Side-chain changes in a nanobody against a plant palmitoyl-CoA hydrolase

The target, a palmitoyl-CoA hydrolase from Pentapetalae, or possibly one domain of it: MDMVFAACKSILRYWFRAKGKLSDDQALHRCVVAYTSDLIFLQVSMNPHRRKNLKTRSVSLDHSMHFHRPVRADDWLLFAIYSPAAYNARGFVFGEIFNRKGEHVASATQEGLLRVLSSTIPPAASKL

The starting binder, a nanobody of 121 residues: QVQLQESGGGLVQPGGSLRLSCAASGRIFSDYFTSWFRQAPGKEREFVAVADFGSGGTFYADSVQGRFTVSRDDAKNTVYLQMNSLKPEDTAVYYCAIGDLRPGRPLYPYWGQGTQVTVSS

The site on the target combines strand residues, including Arg13, Trp15, Leu78, Tyr82 and Phe98, with loop residues such as Ile11, Trp76, Arg100 and Gly102. The nanobody meets it with its three binding loops, CDR1, CDR2 and CDR3, and part of its framework. Residues are numbered sequentially along each chain, without an antibody numbering scheme.

All structures and binding effects here are computed, and none is measured. Each candidate is made from the best design so far, called the parent sequence, and compared with it.

The first candidate puts proline in place of Leu107 in CDR3. Upon this change, the complex is predicted to form far less readily. The leucine lies against the target's Leu78, Phe98 and Gly102, whereas the variant has no reliable placement on the target. Proline has less reach and constrains the backbone, and either could spoil the fit to this greasy patch. Leu107 stays.

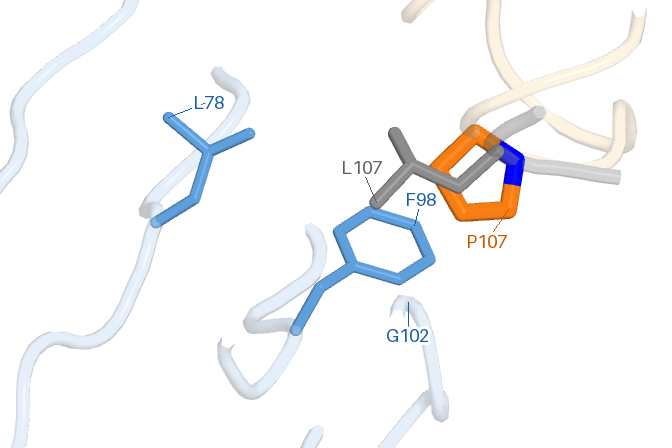
Proline (orange) in place of the binder's Leu107 (gray), with the target's Leu78, Phe98 and Gly102 in blue. These views use one predicted model apiece and draw its polar contacts as dashes; a bond that most other predictions lack is treated as absent in the text.

Here is the call for glutamine in place of Asp52 in CDR2: predicted binding is sharply down. The aspartate rests against the target's Arg13, forms a salt bridge with it and hydrogen-bonds to the target's Trp15. No trustworthy arrangement emerges with glutamine. Its longer, neutral side chain can make hydrogen bonds but no salt bridge, which may explain the loss. The parent sequence stands.

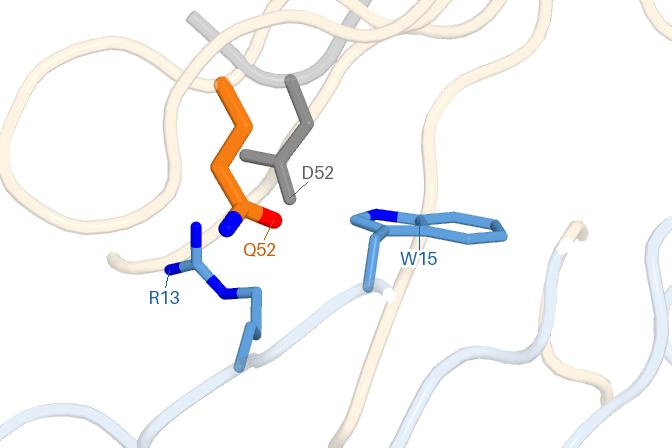
Glutamine in place of the binder's Asp52, with the target's Arg13 and Trp15.

Of the parent sequence and a candidate with lysine in place of Tyr108 in CDR3, the better predicted binder is the parent, by far. The tyrosine sits against the target's Gly102, and the variant's position is uncertain. Having no side chain, glycine exposes backbone on which a flat ring can lie, and a flexible, charged lysine probably covers it poorly. Tyr108 is kept.

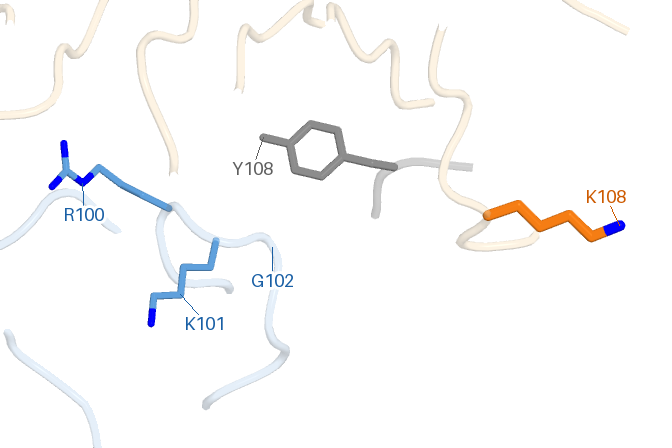
Lysine in place of the binder's Tyr108, with the variant laid onto the parent's pose near the target's Arg100, Lys101 and Gly102.

With isoleucine in place of Leu107, the binder is expected to grip the target about as well as before. Isoleucine keeps the contacts with the target's Phe98 and Gly102 but loses the one with Leu78. The patch apparently tolerates a hydrophobic side chain of the same size with different branching. As nothing is gained, leucine remains.

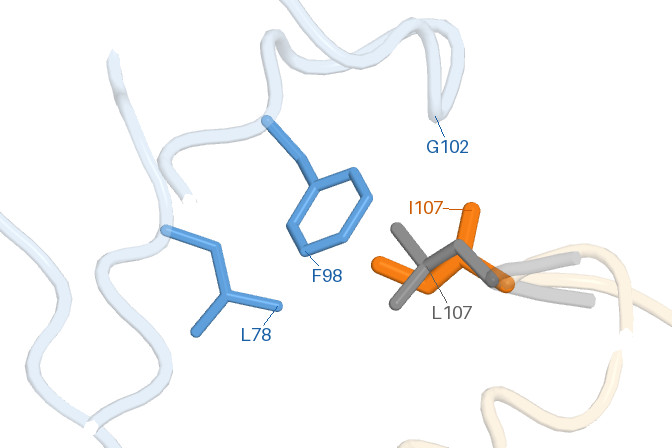
Isoleucine in place of the binder's Leu107, with the target's Leu78, Phe98 and Gly102.

Upon putting tryptophan in place of Asp52, the modelled complex forms much less readily. A small acid that engages the target's Arg13 and Trp15 gives way to a large, neutral ring system, and the binder can no longer be placed with confidence. Tryptophan can stack on arginine in some settings, but here its bulk and the missing charge seem to outweigh that possibility. The change is dropped.

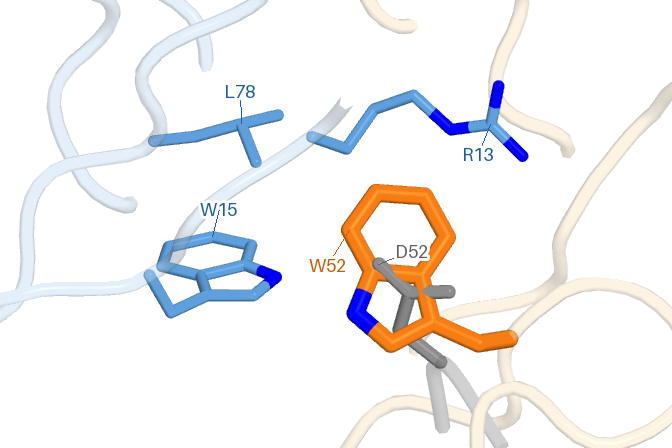
Tryptophan in place of the binder's Asp52, with the target's Arg13, Trp15 and Leu78.

For valine in place of Tyr108, the call is that predicted binding falls steeply. The tyrosine's contact with the target's Gly102 has no dependable counterpart, since the whole pose becomes doubtful. Valine is uncharged, so lysine's charge cannot be the only problem at this position. Both replacements lack the aromatic ring, which may cover the target or support CDR3 itself. Tyrosine stays.

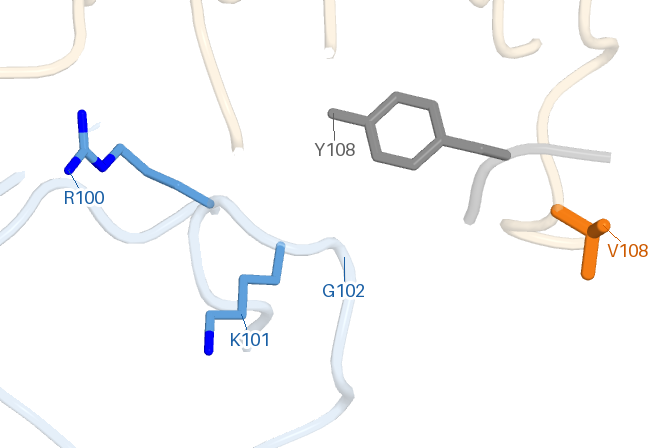
Valine in place of the binder's Tyr108, with the variant laid onto the parent's pose near the target's Arg100, Lys101 and Gly102.

Between the parent sequence and a candidate with tyrosine in place of Leu107, the prediction strongly favors the parent. Leucine fits against the target's Leu78, Phe98 and Gly102, but the tyrosine variant finds no convincing fit. Taken with proline and isoleucine, this suggests a space suited to a medium-sized aliphatic side chain, with little room for a long, polar-tipped ring. Leu107 is retained.

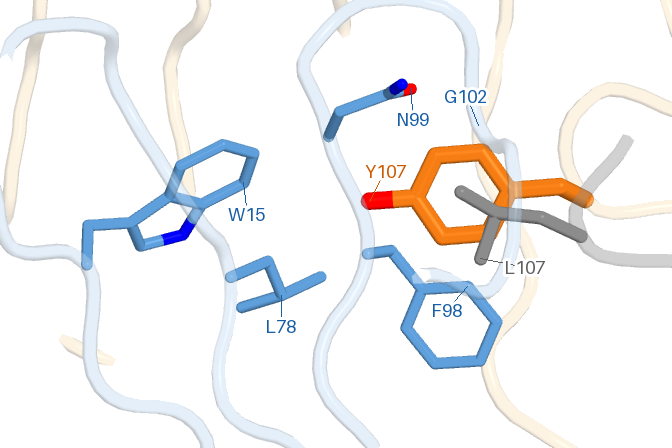
Tyrosine in place of the binder's Leu107, with the target's Trp15, Leu78, Phe98, Asn99 and Gly102.

With asparagine in place of Asp52 and leucine in place of Phe59, both in CDR2, the binder is predicted to grip the target worse. Asparagine keeps the shape of aspartate without the charge that pairs with the target's Arg13. Leucine removes a ring that lies against the target's Trp15 and Trp76. The resulting pose is unreliable, and either change could be responsible. Neither is carried forward.

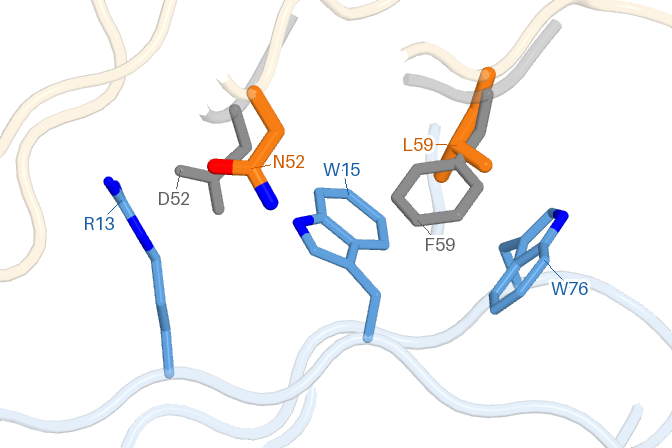
Asparagine and leucine in place of the binder's Asp52 and Phe59, with the target's Arg13, Trp15 and Trp76.

Upon putting leucine in place of Gly57 in CDR2, the complex is predicted to form more readily. Glycine makes no steady contact, while leucine reaches the target's Trp15 and Trp76, plausibly burying more of their nonpolar surface. Elsewhere, the binder's framework residue Phe37 gains contact with the target's Lys101, and the binder's Leu101 loses contact with the target's Ala80. This candidate becomes the parent sequence.

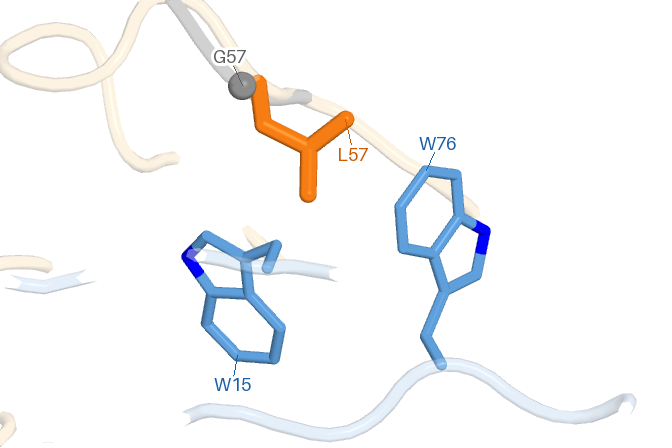
Leucine in place of the binder's Gly57, with the target's Trp15 and Trp76.

Here is the call for histidine in place of Asp31 in CDR1, together with glycine in place of Phe59: computed binding is far down. In this parent, Asp31 touches the target's Ile11, and Phe59 lies against the target's Trp15, Trp76 and Arg100. The variant has no well-defined pose. Stripping away the phenylalanine ring looks costly, but its effect cannot be separated from that of the bulkier histidine. Both changes are discarded.

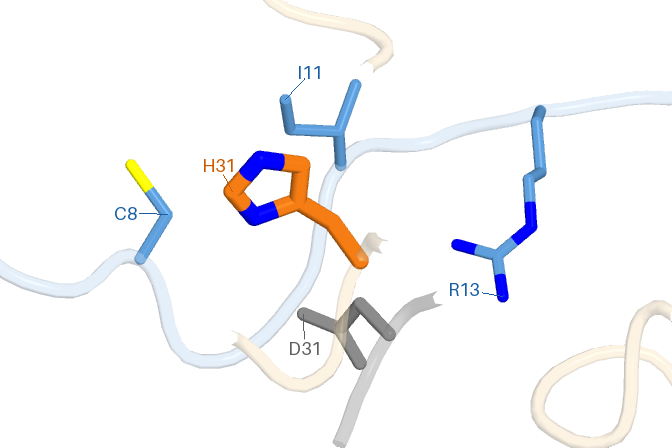
Histidine in place of the binder's Asp31, with the target's Cys8, Ile11 and Arg13.

Of the parent sequence and a candidate with glutamate in place of Asp52, the parent is by far the better predicted binder. Glutamate keeps the negative charge and adds just one methylene group, yet the variant cannot be positioned reliably. Charge alone is therefore not enough. The shorter aspartate probably holds its carboxylate just where it can meet both Arg13 and Trp15 of the target, and it stays.

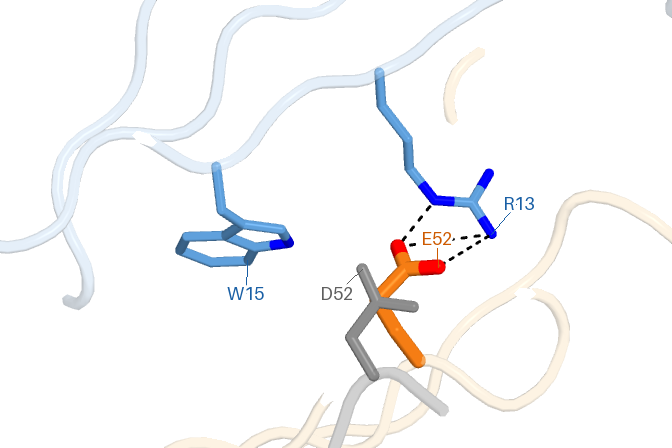
Glutamate in place of the binder's Asp52, with the target's Arg13 and Trp15.

With aspartate in place of Ser55 in CDR2, the binder's expected grip is weaker. Serine only grazes the target's Arg13 and Trp15, and aspartate only grazes the target's Lys9. Such faint contacts do not explain the decline, though they show that an acid near basic residues need not form a salt bridge. Ser55 is kept.

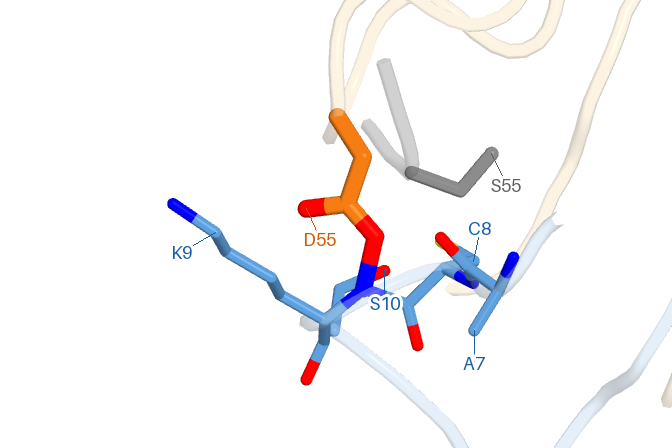
Aspartate in place of the binder's Ser55, with the old binder laid onto the new pose near the target's Ala7, Cys8, Lys9 and Ser10.

Upon putting glycine in place of Leu101 in CDR3, the modelled complex forms more readily. Leucine rests on the target's Ile11 and Arg13 and makes a backbone hydrogen bond to Tyr82, whereas glycine merely brushes the target's Ala80. The gains lie elsewhere. The binder's Asp31 now touches the target's Cys8 and hydrogen-bonds to Ser10, and Asp52 settles against the target's Trp15, although the binder's Phe33 loses that tryptophan. Less bulk or a more flexible backbone may let the loops seat better. This candidate is the new parent sequence.

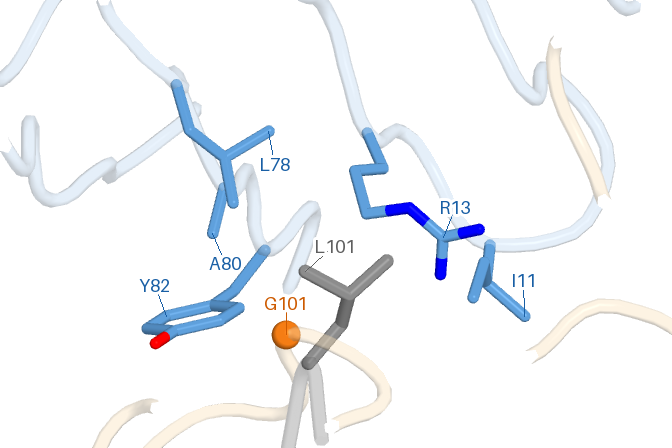
Glycine in place of the binder's Leu101, with the target's Ile11, Arg13, Leu78, Ala80 and Tyr82.

The call for arginine in place of Pro109 in CDR3 is that predicted binding is flat. Neither residue makes steady contact with the target, which may be why such different chemistry is tolerated. The binder's Asp31, Phe33 and Pro103 pick up contacts with the target's Ile11, Trp15 and Ala80, respectively, without any net benefit. Proline remains.

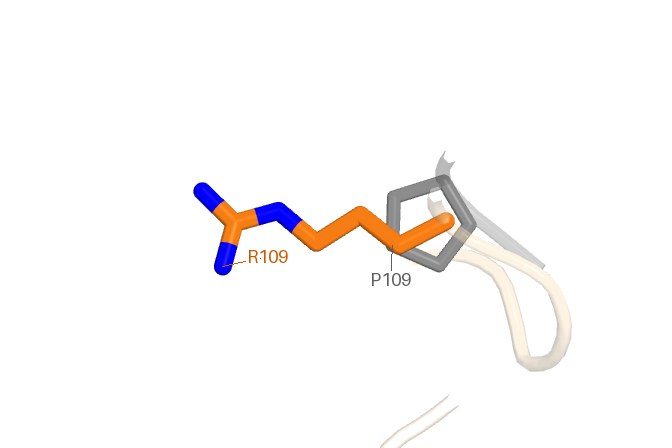
Arginine in place of the binder's Pro109, with no target residue close enough to be drawn.

Between the parent sequence and a candidate with glycine in place of Ser55, the parent is predicted to bind much better. In this parent the serine lies against the target's Ala6, Ala7 and Cys8, while glycine holds no lasting contact. The binder's Asp31 also loses the target's Cys8 and Ser10, and Leu57 loses Ala6, though Phe33 regains Trp15. With the aspartate result, this suggests that a small, neutral side chain helps seat the loop. Serine stays.

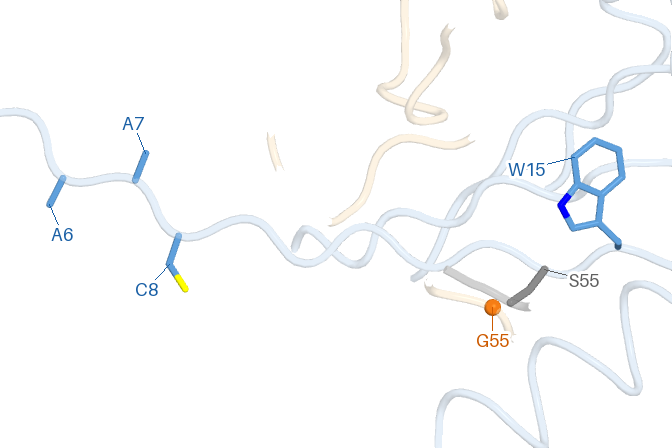
Glycine in place of the binder's Ser55, with the target's Ala6, Ala7, Cys8 and Trp15.

With tryptophan in place of Gly54 in CDR2, the binder is predicted to hold the target less well. Glycine skims the target's Ala7, Cys8 and Arg13, and tryptophan, for all its size, only skims Ser10 and Arg13. The binder's Phe33 gains the target's Trp15, but Asp31 loses Cys8. The ring seems to find no pocket, and the loop may need glycine's backbone freedom. The parent sequence is unchanged.

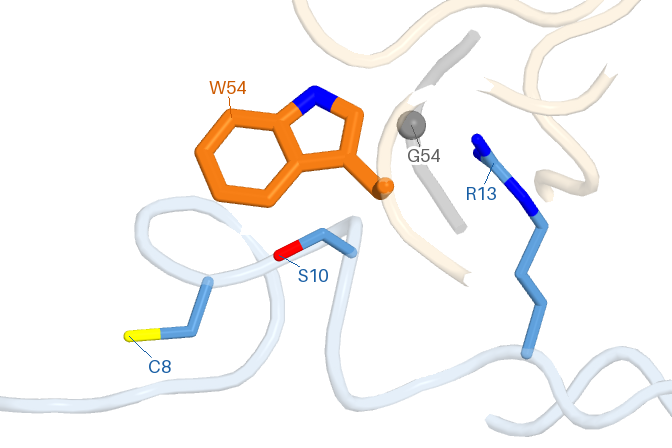
Tryptophan in place of the binder's Gly54, with the target's Cys8, Ser10 and Arg13.

Upon putting threonine in place of Asp31 and serine in place of Gly99 in CDR3, the complex is expected to form more readily. Threonine keeps the contact with the target's Cys8 and the backbone hydrogen bond to Arg13. It gives up the hydrogen bond to Ser10 and adds contact with Ile11, a suitable neighbor for its methyl group. Position 99 makes no steady contact before or after.

Elsewhere, the binder's Phe33 gains the target's Trp15, and Pro103 gains Ala80 and Ile81. Asp52 no longer rests against the target's Trp15, nor Leu107 against Gly102. Serine could act through the shape of CDR3, so neither change can take sole credit. Both enter the parent sequence.

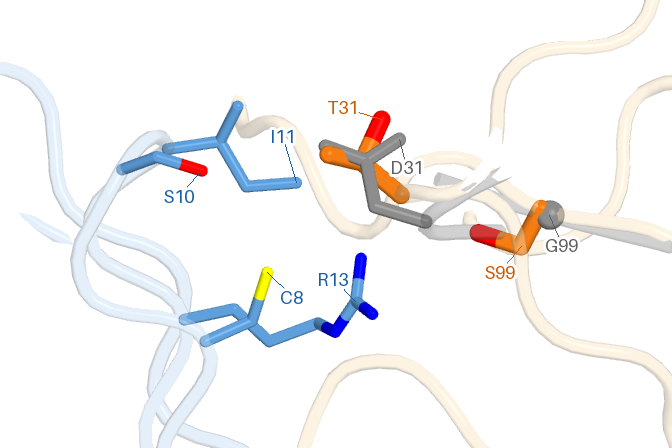
Threonine and serine in place of the binder's Asp31 and Gly99, with the target's Cys8, Ser10, Ile11 and Arg13.

Here is the call for tyrosine in place of Asp52 and methionine in place of Phe59: predicted binding is greatly reduced. The parent's aspartate bonds to the target's Arg13 and Trp15, and its phenylalanine meets Trp15, Trp76 and Arg100. No credible pose is found without them. The loss agrees with the other replacements of Asp52, but methionine's share is unknown. Neither change is kept.

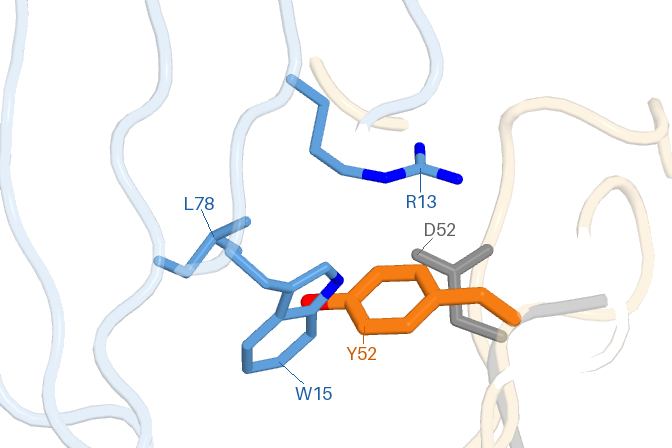
Tyrosine in place of the binder's Asp52, with the variant laid onto the parent's pose near the target's Arg13, Trp15 and Leu78.

The best design overall carries Thr31, Leu57, Ser99 and Gly101. It is predicted to bind far better than the starting nanobody, and its interface is modelled with confidence.

Its sequence: QVQLQESGGGLVQPGGSLRLSCAASGRIFSTYFTSWFRQAPGKEREFVAVADFGSGLTFYADSVQGRFTVSRDDAKNTVYLQMNSLKPEDTAVYYCAISDGRPGRPLYPYWGQGTQVTVSS

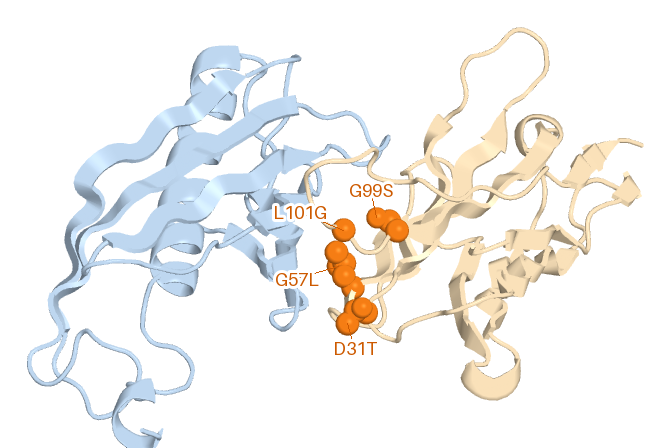
The whole final complex, with the target in pale blue, the binder in pale orange and the side chains that differ from the start as orange spheres.

For this target, the predictions favor a short acid at binder position 52, where aspartate bridges to the target's Arg13 and hydrogen-bonds to Trp15. Around that tryptophan they favor nonpolar cover from the binder's Phe33, Val50, Leu57 and Phe59, with the last two also reaching the target's Trp76. Phe59 is only ever changed alongside another residue, so its own importance is less certain.

In CDR3, they favor leucine or isoleucine at 107 against the target's Phe98, tyrosine at 108 over the target's Gly102, and glycine rather than leucine at 101. The binder's Pro103, never varied, lies on the target's Ala80, Ile81, Tyr82, Phe94 and Glu96. Near the target's Ala6 to Ile11, small residues are preferred: glycine at 54, serine at 55, and threonine at 31 as paired with serine at 99.

The predictions argue against lengthening or neutralizing Asp52, putting proline or tyrosine at 107, and trading the ring at 108 for lysine or valine. They also disfavor bulk at 54 and either an acid or glycine at 55.